# Mutating an antibody Fv against a PTS EIIB type-3 domain

The target is a PTS EIIB type-3 domain-containing protein from the Terrabacteria group.

Target sequence: MNILLVCAAGLSTSLLVNKMKASLTEEQKGWRIEAHPIAETADFINDFDVILLGPQVGHKLNAVKKDFESYNKPIAVINPVDYGMGRGKEVVEFAAKLYREQ

Starting Fv, numbered sequentially along each chain: VH: EVQLLESGPELVRLGASVKVSCKASGYNFTDHAIYWVKQSHGKSLEWIGYILAVQNYTSYNQKFKGKATLTVDKSSSTAFMHLNSLTSEDSAVYYCARKGAGLNGEKIEAYWGQGTSVTVSS VL: DIVMTQAAPSVPVTPGESVSISCRSSKSLLNNKGNTKLYWFLQRPGQSPQLLIYRASNRESGVPDRFSGSGSGTAFTLRISKVEAEDVGVYYCMQSVMIPKTFGGGTKLDVK

Predicted starting complex, target first:
């Protein structure tokens, strides 16, 4: 399973991505986790299974869902507390739940 | 043992609203989505949507946007489906469902509530 | 939406005989991970649906081996060998490759 994080600025999510990668279990080995600017979502979405918006762009959730609904992939906003505290495990678990439960 | 217990039958008037409940037990409520399914008399099953209690994530069949609203109460492990502006077309049995774990790591709807009959009368 | 078609609304059968139930989809049910997202449910009279077959050919736990699923792409079959009286009900195919998930119209197994 591959997780795409989209954000307003290219640097703002690297710590969270690193914490997410560090939290991966043996069964999750090989999962890709990448962060890219929200404007580049169309360039990456085909390679990813779950799309997570950083809280800074959370107000764009409905627009992103409308633009990419034909891809049939979960699109959600990261919990601001989990984002701010760098709770990589919790964010990975959230993405995994979205993917499994679709 | 996973169980989904739905609320009892509802007889409601045209134009009114109804709220169907689905109480979950036997698992951690925030780990799995609750799906809602409509079955009109003599017709097949239609997916309405689902809600995942973590962050109240919802996804709806476009056909039911504006008709159905899905919510949860985490403290009681209960999911709700609210139907507004009822017409005779809304008369149906409504099921809640949850995916099973599967032997091969598969997730599919293997746990179903008993169904809630909603009858809309004029 | 993907249209799921079960051409036979009813199939008569005598206990002990074998029967096949067909299902077709308007699009391929093969996802980008190589999995065929086709499922079979049984709804017995007055009961909730029960999962029988997942991913076209795999029996759910507790389902007797007289039930088997086959097919790929857009054409699928549920086979019931040596039908028993308890097999009465309506059989639905369902796809989960695209949202919304969609069901076939159902095939009633009419056991004499």
């Amino acid at each position: 399973m591959n997780i795409l994080l989209v954000c307003a600025a290219g640097l703002s999510t690297s710590l969270l991505v690193n914490k997410m990668k560090a939290s991966l279990t043996e069964e999750q080995k090989g999962w890709r986790i990448e962060a890219h600017p929200i404007a580049e979502t169309a360039d990456f979405i085909n390679d990813f299974d779950v799309i997570l918006l950083g809280p800074q762009v959370g107000h764009k959730l409905n627009a992103v869902k409308k633009d990419f609904e034909s891809y049939n992939k979960p699109i959600a906003v990261i919990n601001p507390v989990d984002y701010g505290m760098g709770r990589g495990k919790e964010v990975v678990e959230f993405a995994a739940k979205l993917y499994r439960e679709q | 043992e996973v169980q989904l217990l739905e609320s009892g039958p509802e007889l409601v008037r045209l134009g009114a609203s109804v709220k169907v409940s689905c109480k979950a037990s036997g698992y951690n409520f925030t780990d799995h989505a609750i799906y809602w399914v409509k079955q009109s008399h003599g017709k097949s099953l239609e997916w309405i949507g689902y809600i995942l209690a973590v962050q109240n994530y919802t996804s709806y069949n476009q056909k039911f946007k504006g008709k159905a609203t899905l919510t949860v109460d985490k403290s009681s492990s209960t999911a709700f489906m609210h139907l507004n502006s009822l017409t005779s077309e809304d008369s149906a049995v409504y099921y809640c469902a949850r995916k099973g774990a599967g032997l091969n790591g598969e997730k599919i709807e293997a746990y179903w509530g008993q169904g809630t009959s909603v009858t809309v009368s004029s | 939406d993907i249209v799921m078609t079960q051409a036979a609304p009813s199939v008569p059968v005598t206990p002990g005989e074998s029967v096949s139930i067909s299902c077709r989809s308007s699009k391929s049910l093969l996802n980008n991970k190589g999995n065929t997202k086709l499922y079979w449910f049984l709804q017995r009279p007055g009961q909730s649906p029960q999962l029988l077959i997942y991913r076209a050919s795999n029996r759910e736990s507790g389902v007797p081996d007289r039930f088997s699923g086959s097919g790929s792409g857009t054409a699928f079959t549920l086979r019931i060998s040596k039908v028993e009286a308890e097999d009465v009900g309506v059989y639905y195919c369902m796809q989960s490759v695209m949202i919304p998930k969609t069901f076939g119209g159902g095939t009633k197994l009419d056991v004499k």

All structures and outcomes here are computed predictions, not measurements of binding.

1. The first mutant changes heavy-chain V to D at position 54 and Y to R at position 57. It is a much poorer predicted binder than the starting design. In CDR-H2, V54 lay against target F94, while Y57 rested on target K65, A76 and L98 and hydrogen-bonded to the I75 backbone. The mutant has no reliable pose, but charges plausibly suit this largely nonpolar patch badly.

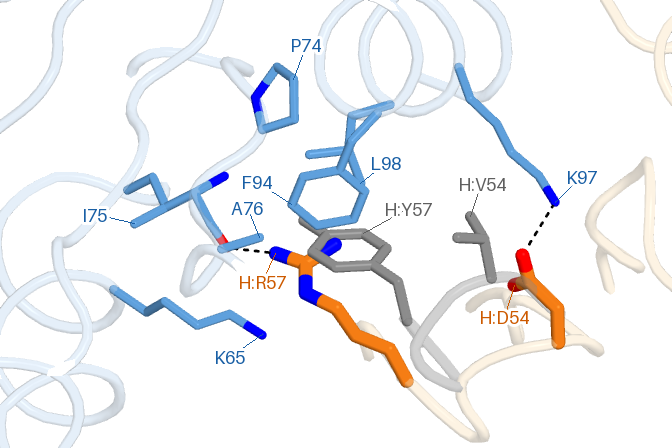
Heavy-chain V to D at 54 and Y to R at 57 near target F94, A76 and L98, with old side chains gray, new ones orange and target residues blue. Only one of the repeated predictions is pictured each time, with dashes for its possible hydrogen bonds; some don't hold up in repeat predictions, and the text doesn't count them.

2. Heavy-chain Y to P at position 35, with L to Y at position 52, is predicted to weaken binding greatly. Y35 hydrogen-bonded to the backbone of target E101, and L52 fitted against target K97 and L98. Proline cannot donate that bond and tyrosine may be too bulky, though the new pose is too uncertain to tell.

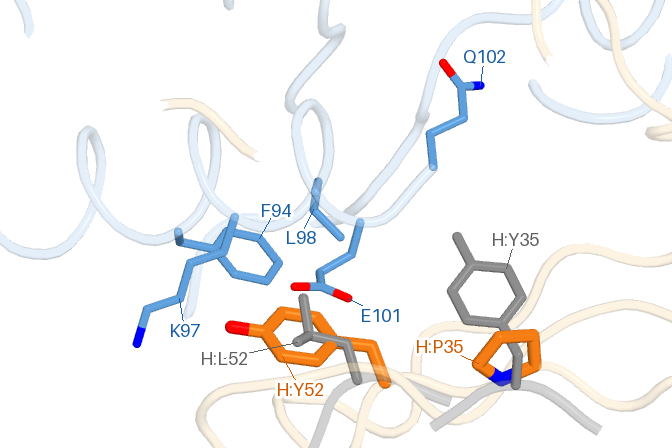
Heavy-chain Y to P at 35 and L to Y at 52, beside target K97, L98 and E101.

3. This mutant combines heavy-chain Y to H at position 57 and A to S at position 101 with light-chain N to D at position 31. The modelled interaction gets stronger. H57 keeps only the contact with target L98, while heavy-chain Q55 gains a hydrogen bond to the target N79 backbone. The other two positions make no lasting contact before or after. The smaller ring may let CDR-H2 settle differently, but no single mutation can be credited. All three carry forward.

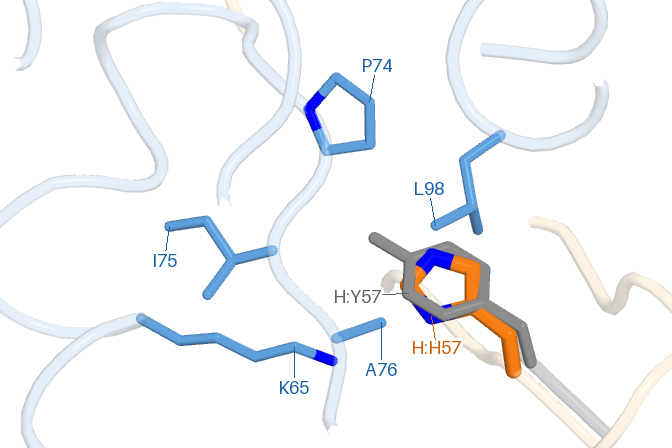
Heavy-chain Y to H at 57, with target K65, I75, A76 and L98.

4. Heavy-chain H to Y at position 57 and K to F at position 99, plus light-chain I to V at position 99, give a far poorer predicted binder than the best design so far. No dependable pose emerges. Heavy-chain K99 hydrogen-bonded to the backbone of target R100 and Q102, which a phenyl ring cannot do, and light-chain I99 touched target N72 and Q102. Since the starting design accommodated Y57, suspicion falls on the other two mutations.

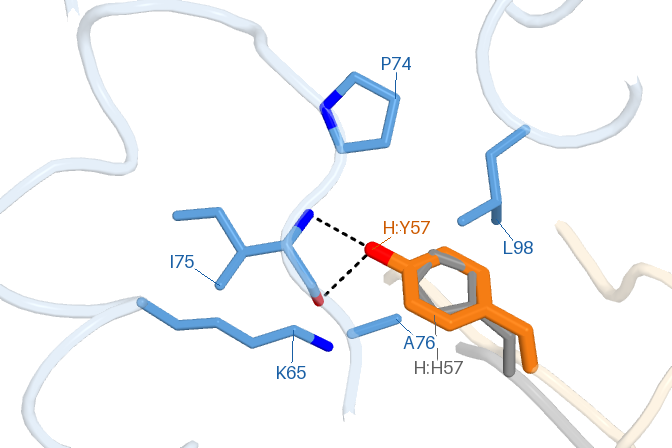
Heavy-chain H to Y at 57, near target I75, A76 and L98.

5. With heavy-chain A to H at position 33 and light-chain I to N at position 99, the modelled interaction gets much weaker. A33 bonded through its backbone to target E101, whereas H33 leans on target L98. N99 finds a hydrogen bond to target E69, but heavy-chain T30, Y35 and Y50 lose their holds on target K97, E101 and Q102. The larger residue at 33 may push the target's C-terminal end out of place.

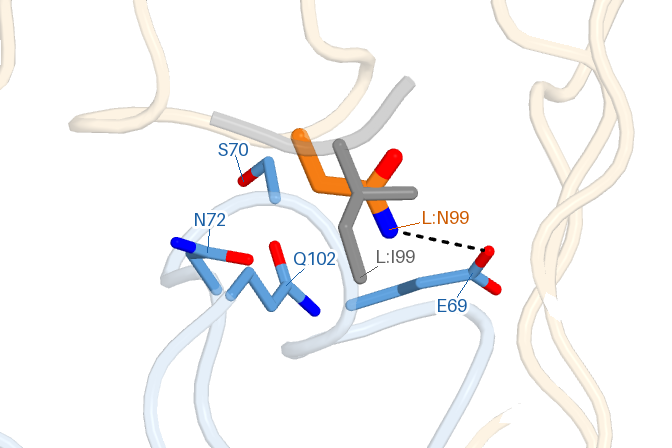
Light-chain I to N at 99, among target E69, S70, N72 and Q102.

6. The heavy chain takes T to S at position 30, A to S at position 33 and K to G at position 99. These are predicted to weaken binding sharply, and the Fv cannot be placed with confidence. T30 and A33 bonded to target K97 and E101 through backbone atoms, which serine retains. Glycine removes the whole lysine side chain that reached target R100 and Q102, making it the likeliest cause.

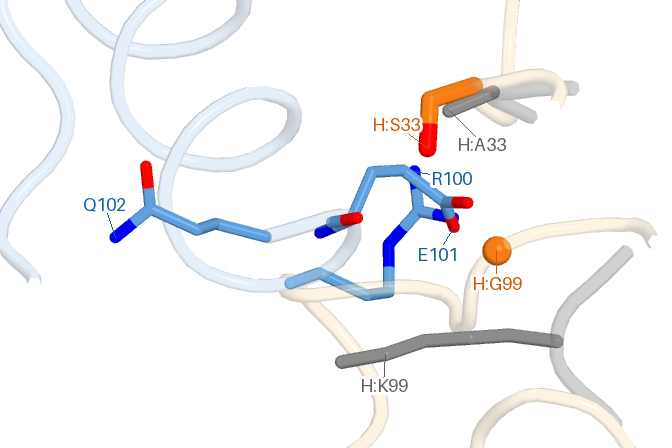
Heavy-chain K to G at 99 and A to S at 33, overlaid on the earlier pose by target R100, E101 and Q102.

7. Heavy-chain A to L at position 33, Y to K at position 35 and L to K at position 52 make a much poorer predicted binder. The original residues held target E101, K97 and L98, and no trustworthy arrangement replaces theirs. Leucine may crowd E101, and K52 would bring a positive charge beside target K97.

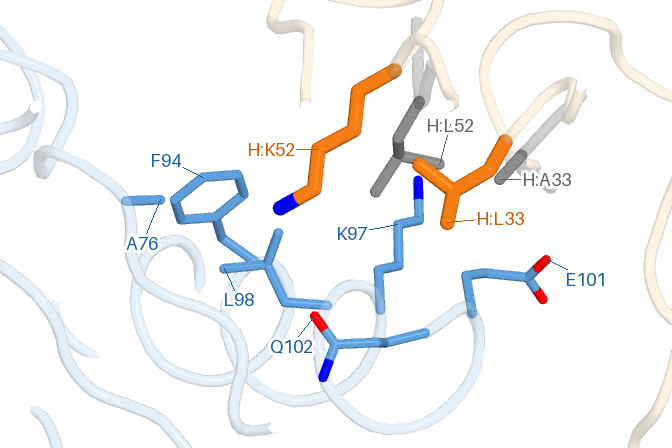
Heavy-chain L to K at 52 and A to L at 33, superimposed on the earlier pose near target K97, L98 and E101.

8. Heavy-chain A to M at position 110 and light-chain E to Y at position 60 are predicted to strengthen binding. Neither site steadily touches the target, before or after. However, heavy-chain L103 in CDR-H3 now nestles against target W31, A96 and Y99, while heavy-chain K99 lets go of target E101 and Q102. The mutations may act indirectly, shifting the loop so that leucine covers a hydrophobic patch. Both are kept.

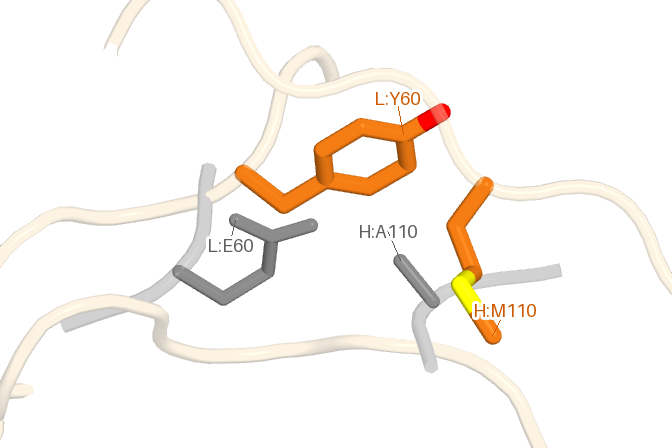
Heavy-chain A to M at 110 and light-chain E to Y at 60, with no target residue close enough to draw.

9. After heavy-chain Y to E at position 35 and L to A at position 103, the modelled interaction gets weaker. E35 trades a hydrogen bond for a negative charge close to target E101, and heavy-chain H32 loses its grip on that residue. A103 only grazes target W31 and Y99, where leucine made full contact. Repulsion and lost packing could both contribute.

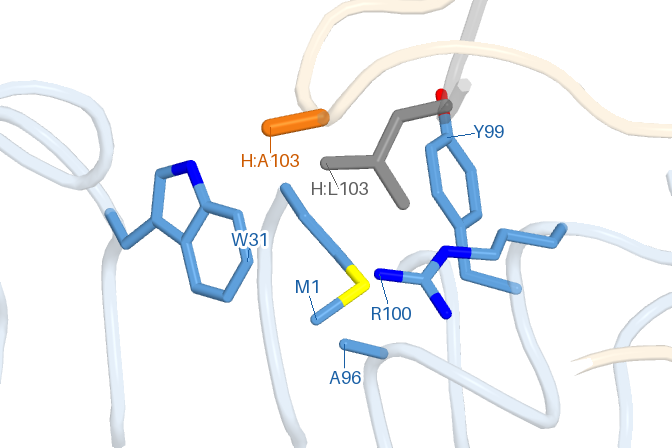
Heavy-chain L to A at 103, facing target W31, A96, Y99 and R100.

10. Heavy-chain Y to F at position 50, with S to P at position 101, yields a poorer predicted binder. F50 keeps target Q102 and adds E101, while P101, like the serine, merely brushes target R100. Heavy-chain A33 and Y35 gain contacts with target E101, but H32 loses it, and heavy-chain T58 loses its backbone bond to target K65. This reshuffling offers no clear cause.

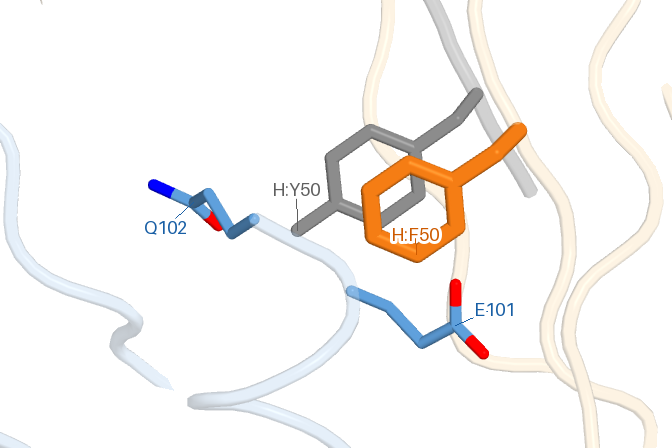
Heavy-chain Y to F at 50, next to target E101 and Q102.

11. This mutant pairs heavy-chain Y to H at position 35 with light-chain N to K at position 32 and K to E at position 33. It is a better predicted binder. H35 preserves the hydrogen bond to the target E101 backbone with a smaller ring. In CDR-L1, K32 turns a hydrogen bond with target D49 into a salt bridge, while E33 gives up lysine's contact with target Y99. Either a better fit or the charge pair might help, and all three mutations carry forward.

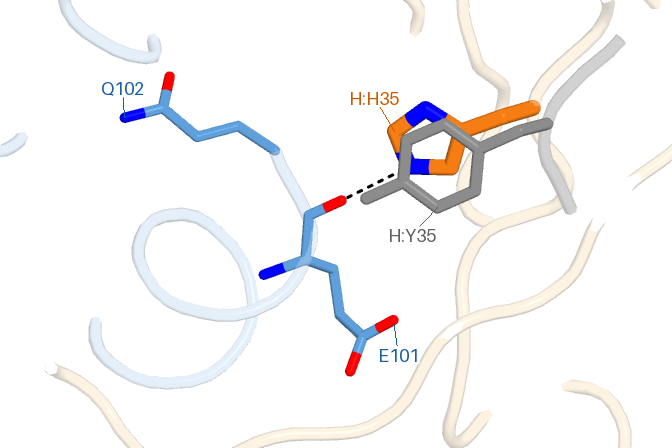
Heavy-chain Y to H at 35, beside target E101 and Q102.

12. Reverting heavy-chain H to Y at position 35 and light-chain E to K at position 33 is predicted to weaken binding. Y35 still bonds to the target E101 backbone and K33 hardly reaches target Y99, but heavy-chain L103 slips off target A96. Light-chain K32 remains, so it seems insufficient to explain the previous gain.

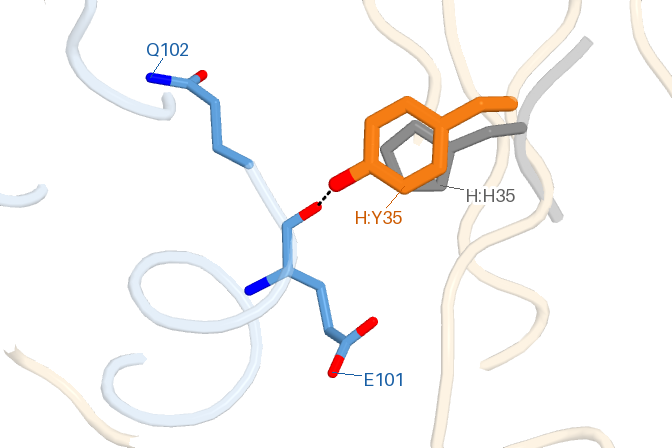
Heavy-chain H to Y at 35, with target E101 and Q102.

13. The same reversions, heavy-chain H to Y at position 35 and light-chain E to K at position 33, now join heavy-chain G to I at position 100. Predicted binding is about level with the best design so far, which stays. Y35 bonds to both the backbone and side chain of target E101, and K33 skims target M1 and Y99. I100 apparently offsets the reversions without steadily touching the target, and the contacts do not show clearly how.

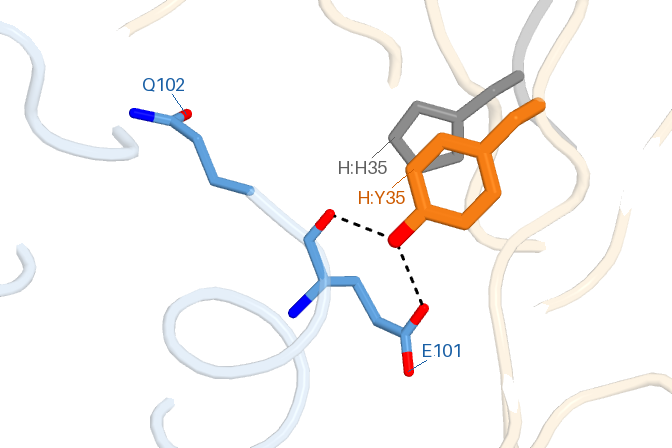
Heavy-chain H to Y at 35 in this mutant, alongside target E101 and Q102.

14. With heavy-chain L to P at position 52 and T to P at position 58, the modelled interaction gets far weaker. L52 covered target K97 and L98, and the T58 backbone bonded to target K65. No convincing pose remains. Proline restricts the backbone and lacks an amide hydrogen, so it may distort CDR-H2.

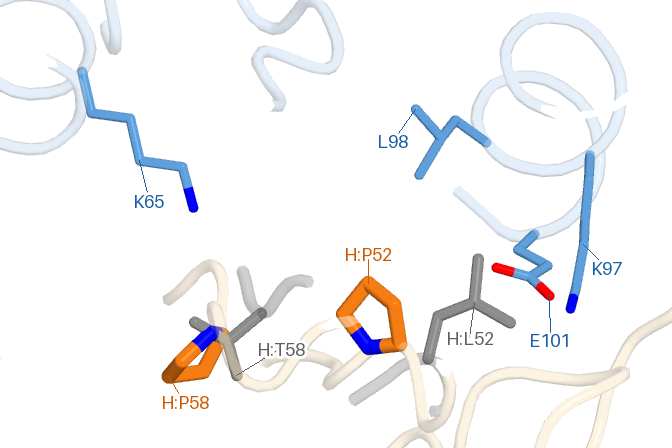
Heavy-chain L to P at 52 and T to P at 58, near target K65, K97 and L98.

15. Light-chain K to N at position 32 and E to K at position 33 leave predicted binding essentially unchanged, and are not kept. N32 scarcely touches target D49, but K33 takes over the salt bridge, so either position can apparently supply the lysine. Of the mutations from mutant 11, only heavy-chain H35 remains, which points to it as the main source of that gain.

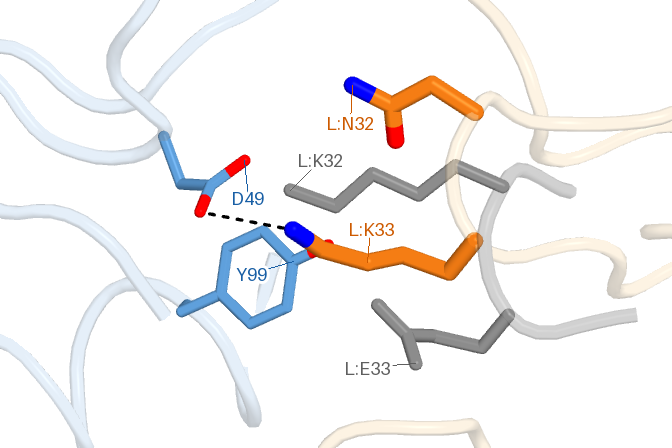
Light-chain K to N at 32 and E to K at 33, by target D49 and Y99.

16. Heavy-chain Y to W at position 50, V to T at position 54 and H to Y at position 57 give a comparable predicted binder, and the best design so far stands. W50 spreads from target Q102 onto L98 and E101. T54 keeps target F94 and hydrogen-bonds to K97, while Y57 adds target A76. Losses may cancel these gains: heavy-chain D31 drops its salt bridge to target K97, heavy-chain L52 leaves L98, and light-chain K32 and E33 approach like charges on the target.

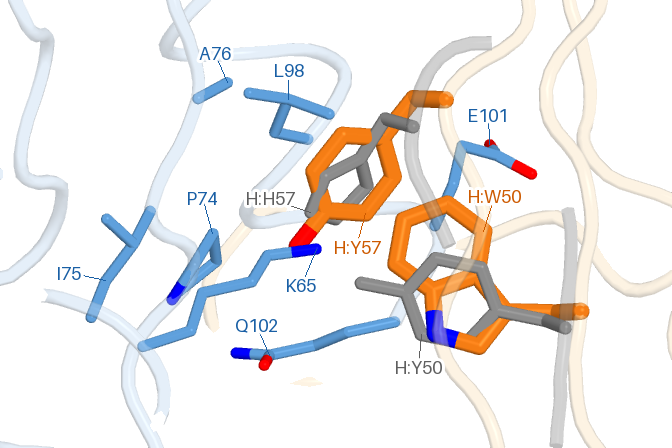
Heavy-chain H to Y at 57 and Y to W at 50, around target A76, L98, E101 and Q102.

17. Heavy-chain Y to F at position 50, G to I at position 102 and L to I at position 103 are predicted to weaken binding greatly. F50 still meets target Q102, but neither isoleucine holds on to the target, so the packing of L103 against target W31, A96, Y99 and R100 disappears. Adjacent beta-branched residues, one replacing a flexible glycine, may deny CDR-H3 the shape it needs.

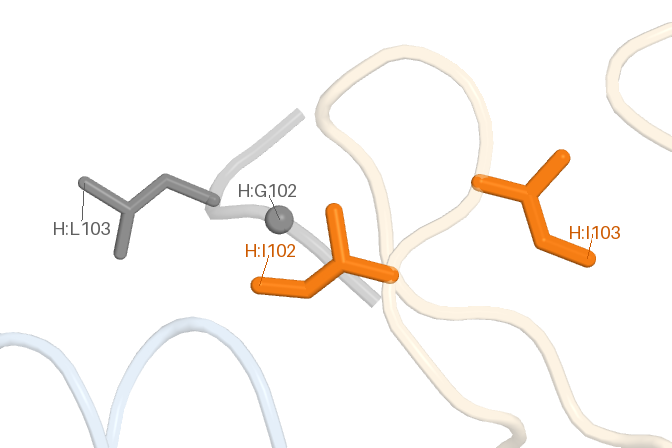
Heavy-chain L to I at 103 and G to I at 102, with the old binder laid onto the new pose and no target residue near enough to draw.

The best design overall is mutant 11, which includes the mutations from mutants 3 and 8. It is a far better predicted binder than the start, with a moderately confident interface.

Final sequence: VH: EVQLLESGPELVRLGASVKVSCKASGYNFTDHAIHWVKQSHGKSLEWIGYILAVQNHTSYNQKFKGKATLTVDKSSSTAFMHLNSLTSEDSAVYYCARKGSGLNGEKIEMYWGQGTSVTVSS VL: DIVMTQAAPSVPVTPGESVSISCRSSKSLLDKEGNTKLYWFLQRPGQSPQLLIYRASNRYSGVPDRFSGSGSGTAFTLRISKVEAEDVGVYYCMQSVMIPKTFGGGTKLDVK

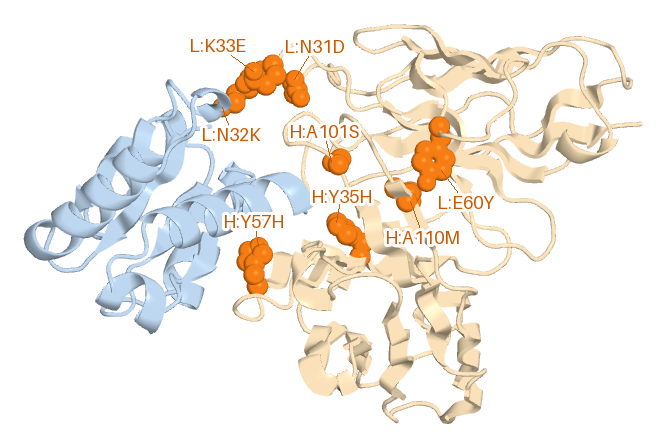
The final complex, with the target pale blue, the binder pale orange and side chains that differ from the start as orange spheres.

The predictions favor a binder that holds the target's C-terminal end with polar contacts. Heavy-chain T30 and D31 engage target K97, a small A33 flanked by H32 and H35 binds E101, and heavy-chain K99 reaches the R100 backbone. Aromatic heavy-chain Y50 and aliphatic light-chain I99 rest on target Q102.

On either side, the models prefer uncharged packing: heavy-chain L52, V54 and H57 over target F94, K97 and L98, and heavy-chain L103 over target W31, A96 and Y99. A lysine at light-chain position 32 or 33 complements target D49.

Most mutations were tested in groups, so the warnings are inferences. The predictions disfavor bulk at heavy-chain position 33, an acid at 35, loss of lysine at 99, charges or prolines at the CDR-H2 contacts, and changes that pull L103 off its patch.